Client: My target is a eukaryotic peptidyl-tRNA hydrolase: MADAGNPNEEMKLVLVVNEELGMTAGKIAAQCSHATLAVYQSLGPNHRAVLRRWESEGQKKIALKCRSATELRQLAAAAKAARLPHFIVEDAGRTQVAAGSCTVIAIGPAPESAVNAVTGALRLL

The starting design is a 63-residue minibinder: DEDEEIERERLFRMAAKIFKLLNVKRDLKAAKRLLRMLKKRAKPDDEEMQEYIKMIEEIIAAR

Folding the sequences together gives this model.
């Protein structure tokens, strides 16, 4: 269940890019756009309050980076355990890693502190 | 069983805290201590919880 949390706290969505794949800026932009749209489309009635706040506050997005598909999958597990909306994008047509390439994960929208509990140590893209 | 579902929910929250300790706070000792508690309480046949435990152990081993 999505919790709107502290009314003074901002809502944000985080995009974590797998830098191991060496994607160009245009590819990163497209993959992040895909991840955002996919997680947005996955939100149900339980997320309505958080979604409305995120949208009314300007749909804050932060792009971060990680080192591998393994790290993306670990972030997905952490997000799931924390009950945060998330979506992993897989590049079905352009795999550069044998393990089924994961390019980007979107996490959120959710209260900033909740998202930071998963991604707060990651560096900006 | 409602009591079992309440306990399982607490274990998921414990797993989330372990991920935070490892990935954000970088506190390996506290993470290992909490992992021992999670492993003691988790049912062996709870496949999803065992998967979280396995992934947590992989993160620890990579440190």
């Amino acid at each position: 269940m999505a919790d709107a949390g502290n009314p003074n706290e901002e809502m944000k969505l985080v995009l974590v890019v797998n830098e191991e794949l060496g994607m160009t800026a245009g590819k990163i932009a497209a993959q992040c756009s895909h991840a955002t749209l996919a997680v947005y489309q996955s939100l149900g009635p339980n997320h309505r309050a958080v979604l409305r706040r995120w949208e009314s506050e300007g749909q804050k997005k932060i792009a971060l980076k990680c080192r591998s598909a393994t790290e993306l999958r670990q972030l997905a597990a952490a997000a799931k355990a924390a009950r945060l909306p998330h979506f992993i994008v897989e590049d079905a047509g352009r795999t550069q890693v044998a393990a089924g390439s994961c390019t980007v994960i979107a996490i959120g929208p959710a209260p900033e502190s909740a998202v930071n509990a998963v991604t707060g140590a990651l560096r900006l893209l | 069983d409602e009591d079992e579902e309440i306990e399982r929910e607490r274990l998921f929250r414990m797993a989330a805290k372990i991920f935070k300790l490892l990935n954000v706070k970088r506190d390996l000792k506290a993470a290992k201590r909490l992992l021992r508690m999670l492993k003691k309480r988790a049912k062996p046949d709870d496949e999803e919880m065992q998967e979280y435990i396995k992934m947590i152990e992989e993160i620890i081993a990579a440190r």

How does it sit on the target?

Consultant: Every structure and binding outcome here is predicted, not measured. The binder uses its first and third helices. On helix 1, Ala16 rests against target Ala81 and Ala82, Phe19 covers target Ala77, Ala78 and Ala81, and Lys20 and Val24 meet target Ala117. On helix 3, Tyr52 lies on target Ala77 and Ala81, Met55 on target Gln74 and Ala77, and Ile59 on target Gln74. Salt bridges join binder Glu9 to target Arg83 and binder Glu48 to target Lys80.

Client: Is the E9Y variant worse at binding than the starting design?

Consultant: Yes, it is predicted to be worse. Binder Glu9 pairs with Arg83 in a target loop, whereas the tyrosine variant has no reliable placement. The ring may fit poorly there, though this substitution cannot separate added bulk from lost charge.

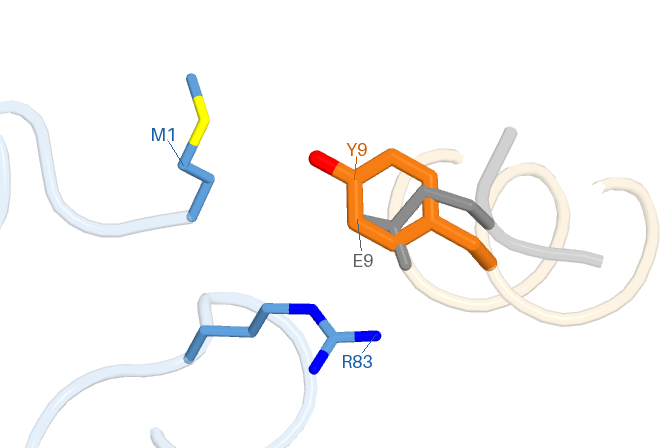
E9Y near target Met1 and Arg83, with the old side chain gray, the new one orange and target residues blue. Only one of the repeated predictions is pictured each time, with dashes for its possible hydrogen bonds; the description keeps to bonds found in a majority of the models.

Client: Are F12L and I59T together likely to hurt the interaction?

Consultant: Yes, they likely hurt it. Binder Phe12 grazes target Ala81 and binder Ile59 leans on target Gln74; with both replaced, the binding mode becomes uncertain. Both side chains shrink, but neither substitution can be blamed alone.

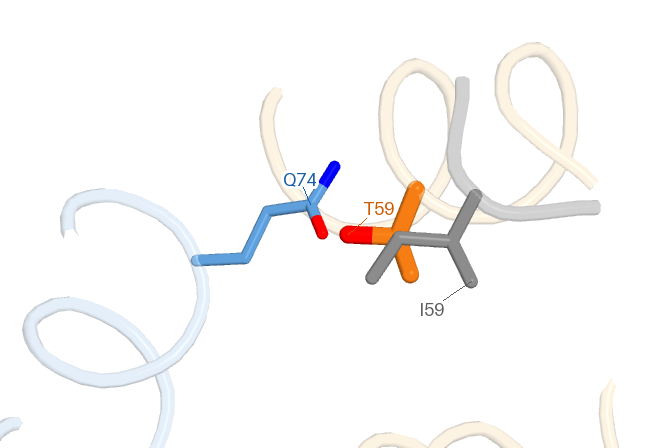
I59T beside target Gln74.

Client: Would F12M disrupt binding?

Consultant: No, it enhances predicted binding. Binder Met12 lightly touches target Lys80 as well as Ala81. A flexible chain may settle on this surface more easily than a rigid ring. This variant becomes the best design so far.

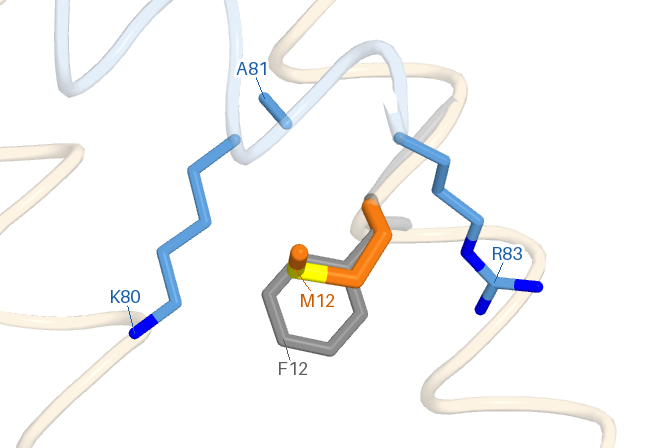
F12M with target Lys80, Ala81 and Arg83.

Client: Does adding K20Y lose or gain affinity?

Consultant: It gains predicted affinity and is kept. Binder position 20 contacts target Ala117 before and after, so the gain may come from covering that methyl group with a broad ring instead of a charged, mobile chain.

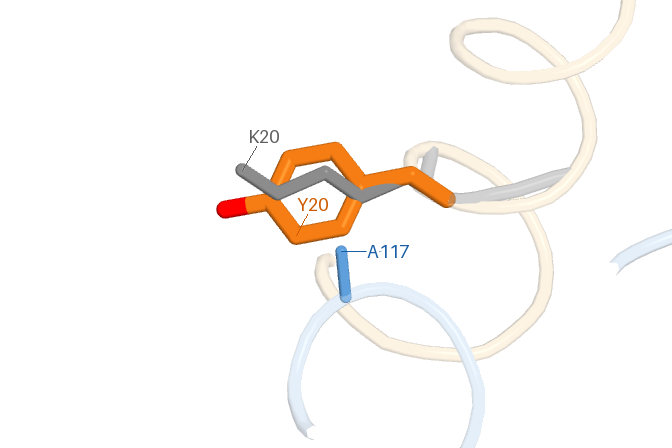
K20Y beside target Ala117.

Client: Is the M55S variant worse than the best design so far?

Consultant: Yes, it is computed to be worse. Binder Met55 now spans target Arg73, Gln74 and Ala77, while serine only skims the last two. Binder Glu48 and Tyr52 gain packing against target Lys80, apparently too little to compensate.

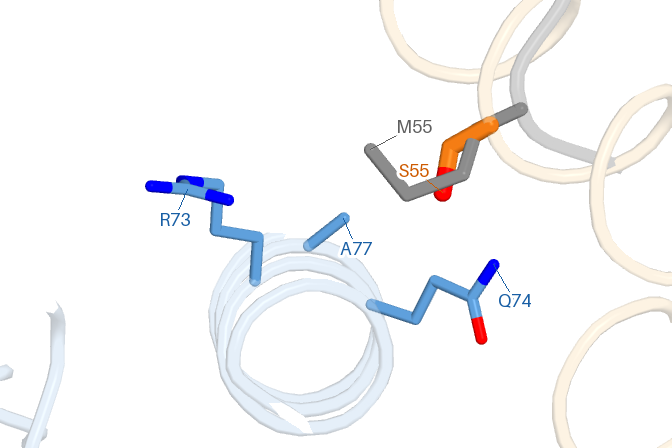
M55S with target Arg73, Gln74 and Ala77.

Client: Is I59V likely to hurt the interaction?

Consultant: Yes, it is expected to hurt. Valine still meets target Gln74, and binder Tyr52 picks up target Lys80. No lost contact explains the result, although a side chain one carbon smaller may fit less snugly.

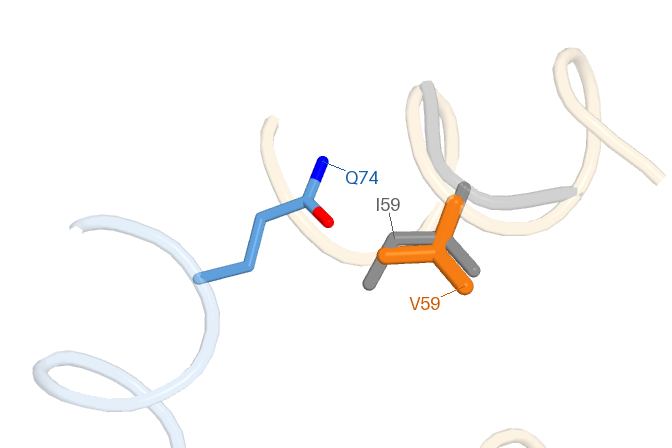
I59V beside target Gln74.

Client: Would F19R disrupt binding?

Consultant: Yes, predicted binding is severely disrupted. Binder Phe19 covers target Ala77, Ala78 and Ala81, and with arginine no dependable pose emerges. Those methyl groups presumably offer nothing to offset burying a charge.

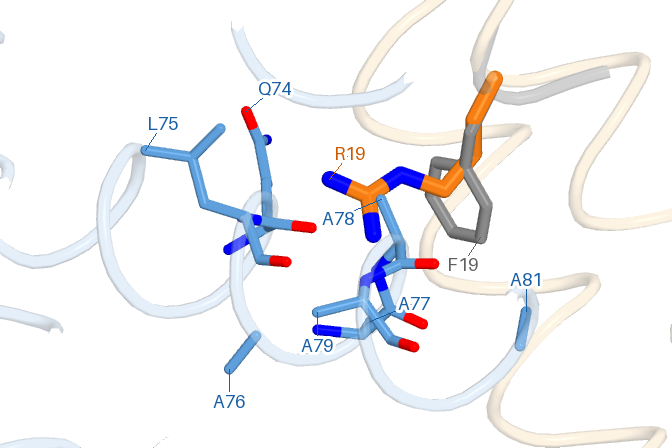
F19R laid onto the earlier design's pose, with target residues including Ala77, Ala78 and Ala81.

Client: Does the D1S variant lose or gain affinity?

Consultant: Neither, according to the prediction, so it is not kept. Binder residue 1 sits in a terminal loop and makes no lasting target contact as aspartate or serine.

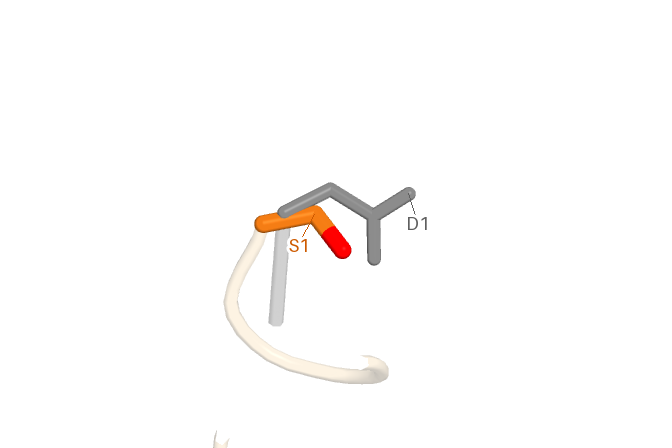
D1S, with no target residue close enough to draw.

Client: Is the E9Q variant worse at binding?

Consultant: No, it is predicted to be about equivalent, and binder Glu9 stays. Its salt bridge with target Arg83 gives way to a glancing contact, and binder Met12 loses its packing against target Ala81. That suggests the charge is dispensable, and that tyrosine's trouble has more to do with shape.

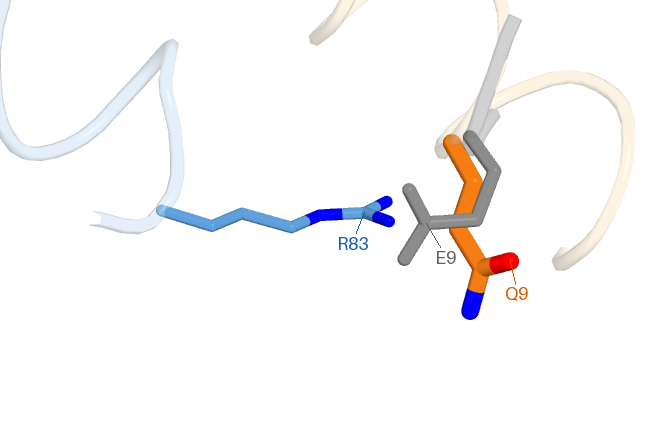
E9Q beside target Arg83.

Client: Are D1S and R8M together likely to hurt the interaction?

Consultant: No, they are predicted to help, and both are carried forward. Since D1S alone is neutral, R8M on helix 1 seems responsible, by itself or in combination. The contacts do not explain the gain: neither position steadily touches the target, and binder Glu9 loses its bridge to target Arg83.

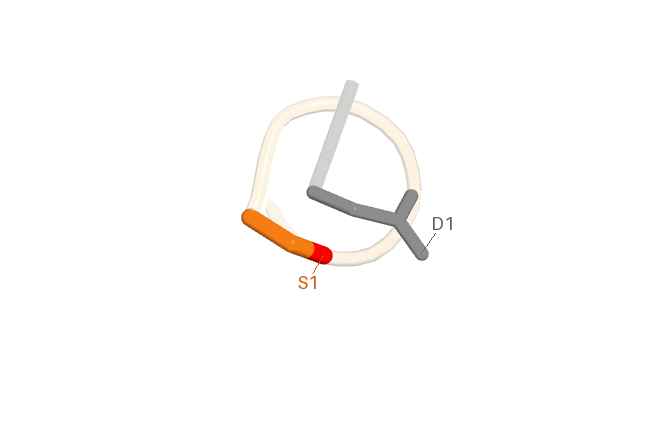
D1S from the paired substitution, with no target residue near enough to show.

Client: Would M55Y disrupt binding?

Consultant: Yes, modelled binding is badly disrupted. Binder Met55 lies along target Arg73, Gln74 and Ala77, but the tyrosine variant cannot be placed with confidence. Given the serine result, this spot seems to need both reach and flexibility.

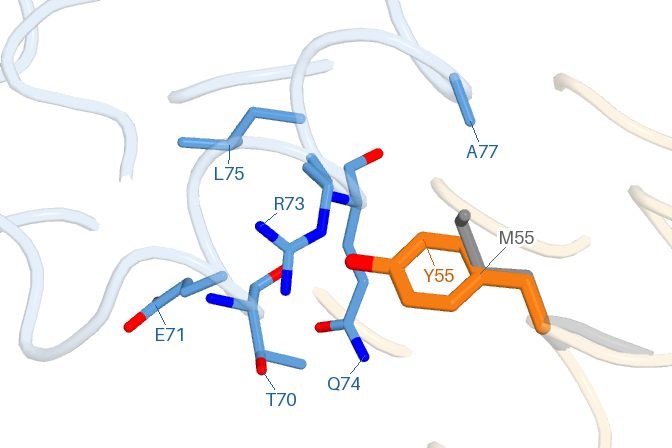
M55Y laid onto the earlier design's pose, with target residues including Arg73, Gln74 and Ala77.

Client: Does V24Y lose or gain affinity?

Consultant: It loses a great deal of predicted affinity. In the best design so far, binder Val24 brushes target Asn116, Ala117, Val118, Gly120 and Ala121. Tyrosine rests on Gly120 alone, perhaps too large to nestle among the others. The loss comes despite binder Glu9 regaining its bridge to target Arg83.

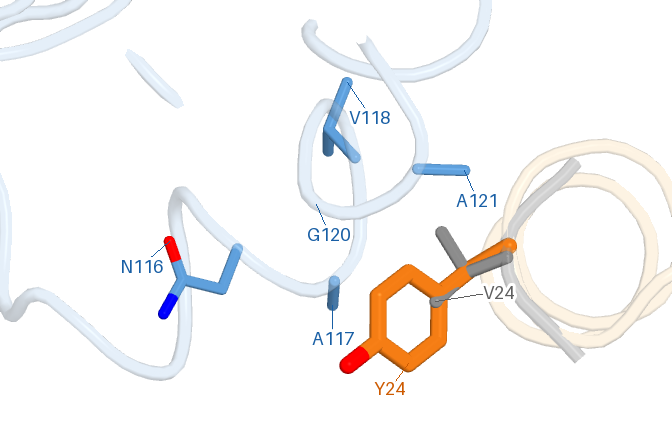
V24Y with target Asn116, Ala117, Val118, Gly120 and Ala121.

Client: Is the Y52A variant worse at binding?

Consultant: Yes, it is predicted to be far worse. Binder Tyr52 covers target Ala77 and Ala81, and without its ring the pose is uncertain. Alanine is probably too short to reach such small partners.

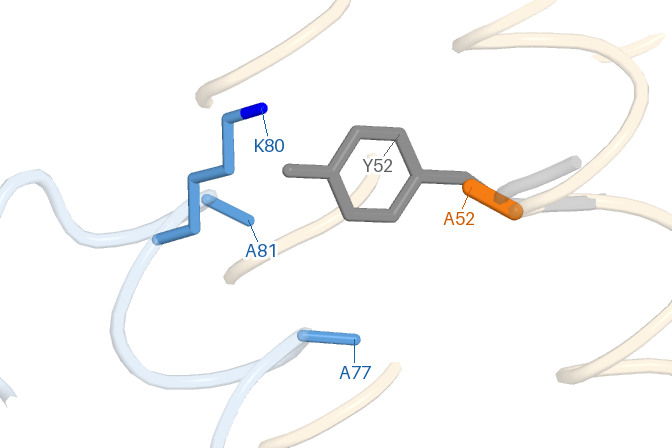
Y52A laid onto the earlier design's pose, with target Ala77, Lys80 and Ala81.

Client: Is D46N likely to hurt the interaction?

Consultant: No, it is expected to help, and it is kept. This binder loop position has no stable target contact either way. Elsewhere, binder Glu9 recovers its bridge to target Arg83, and binder Tyr52 gains a hydrogen bond to the backbone of target Ala77. Removing the charge may act indirectly, by adjusting how helix 3 sits.

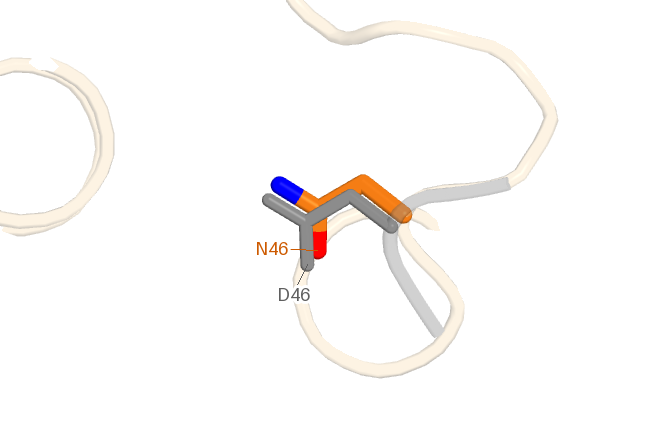
D46N, with no target residue close enough to draw.

Client: Would F19I disrupt binding?

Consultant: Yes, computed binding suffers greatly. Binder Phe19 now lies over target Ala77 and Ala78, and isoleucine leaves no trustworthy pose. Being hydrophobic appears insufficient; the broad, flat ring probably matters.

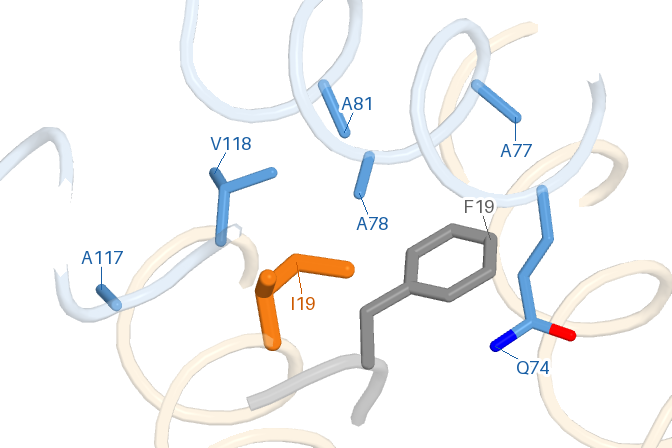
F19I with target residues including Ala77, Ala78 and Ala81.

Client: Does A16W lose or gain affinity?

Consultant: Predicted affinity falls sharply. Binder Ala16 sits against target Ala81 and Ala82, and the tryptophan variant finds no convincing placement. Helices that meet through alanines come very close, likely leaving no room for a large ring.

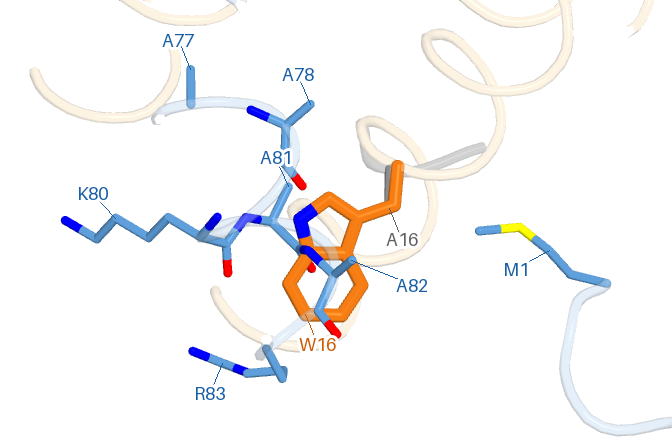
A16W laid onto the earlier design's pose, with target residues including Ala81 and Ala82.

Client: Is the V24M variant worse than the best design so far?

Consultant: Yes, it is predicted to be worse. Methionine keeps valine's contact with target Ala117 and adds target Gly120 and Ala121, while binder Glu9 loses its salt bridge. More contacts need not mean a better fit: like tyrosine, methionine may be too large here.

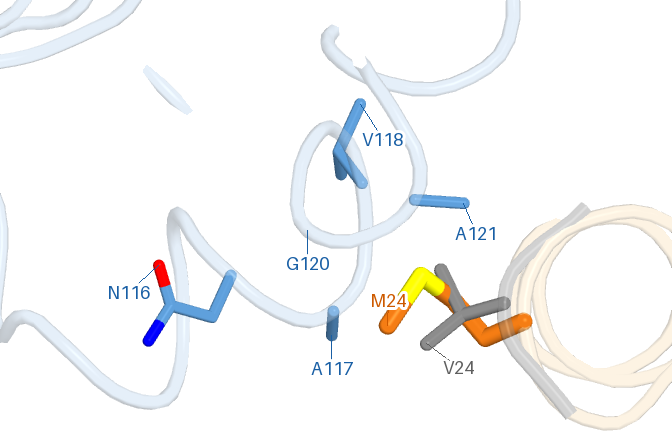
V24M with target residues including Ala117, Gly120 and Ala121.

Client: Is M12Y likely to hurt the interaction?

Consultant: Yes, it is expected to hurt. Binder Met12 now presses against target Lys80 and Ala81, whereas tyrosine keeps only Ala81. This echoes the starting phenylalanine and suggests that a flexible chain reaches both more readily.

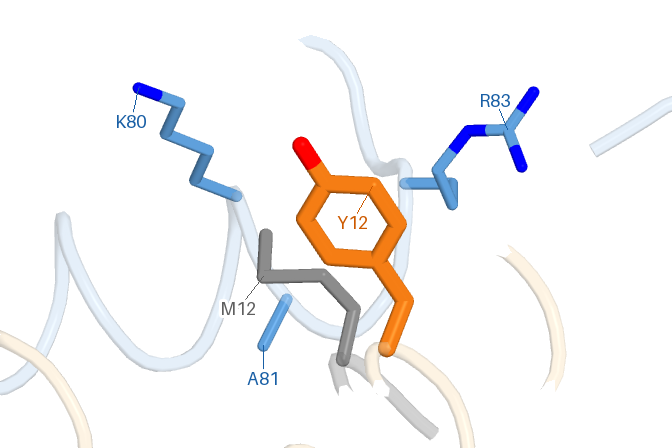
M12Y with target Lys80, Ala81 and Arg83.

Client: Would R41A with Y52F disrupt binding?

Consultant: Yes, predicted binding weakens. Binder position 41, on helix 2, makes no steady target contact in either form. Binder Phe52 retains target Ala77 and Ala81 and adds Lys80, but lacks the hydroxyl for the backbone hydrogen bond. That loss is a plausible cause, though R41A may contribute.

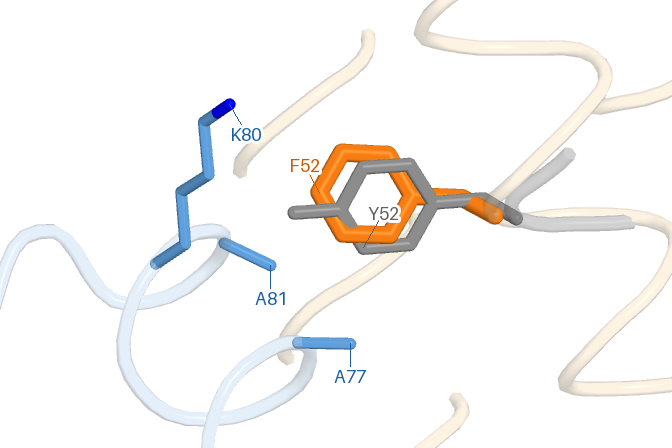
Y52F with target Ala77, Lys80 and Ala81.

Client: Which design is best overall?

Consultant: The one carrying D1S, R8M, F12M, K20Y and D46N. It is predicted to bind far better than the start, with a confidently modelled interface. Its sequence is: SEDEEIEMERLMRMAAKIFYLLNVKRDLKAAKRLLRMLKKRAKPDNEEMQEYIKMIEEIIAAR

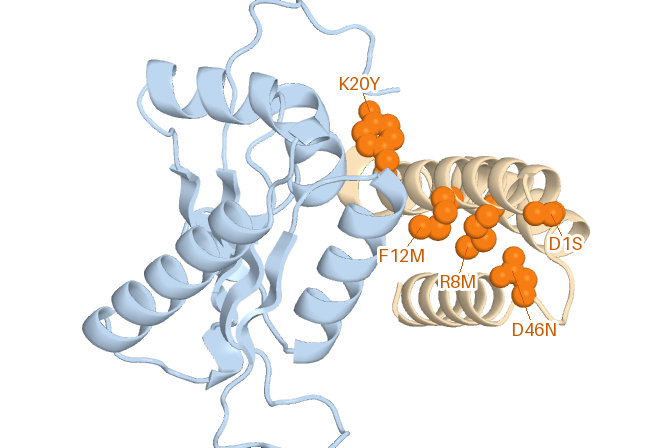
The final complex, with the target pale blue, the binder pale orange and side chains that differ from the start as orange spheres.

Client: What does this target want from a binder?

Consultant: The predictions favor close nonpolar cover over the target's Ala77, Ala78, Ala81, Ala82 and Ala117. On the binder, that means rings at Phe19, Tyr20 and Tyr52, the last also offering a hydrogen bond to the target backbone. It means a tiny Ala16, a compact Val24, flexible methionines at 12 and 55, and Ile59 against target Gln74.

Binder Glu48 and Glu9 pair with target Lys80 and Arg83, though glutamine serves about as well at position 9. Away from the interface, the favored design carries uncharged Ser1, Met8 and Asn46, for less certain reasons.

The predictions argue against extra bulk at binder positions 16 and 24, rings at 9, 12 and 55, shorter side chains at 52, 55 and 59, and trading Phe19 for a charged or branched residue.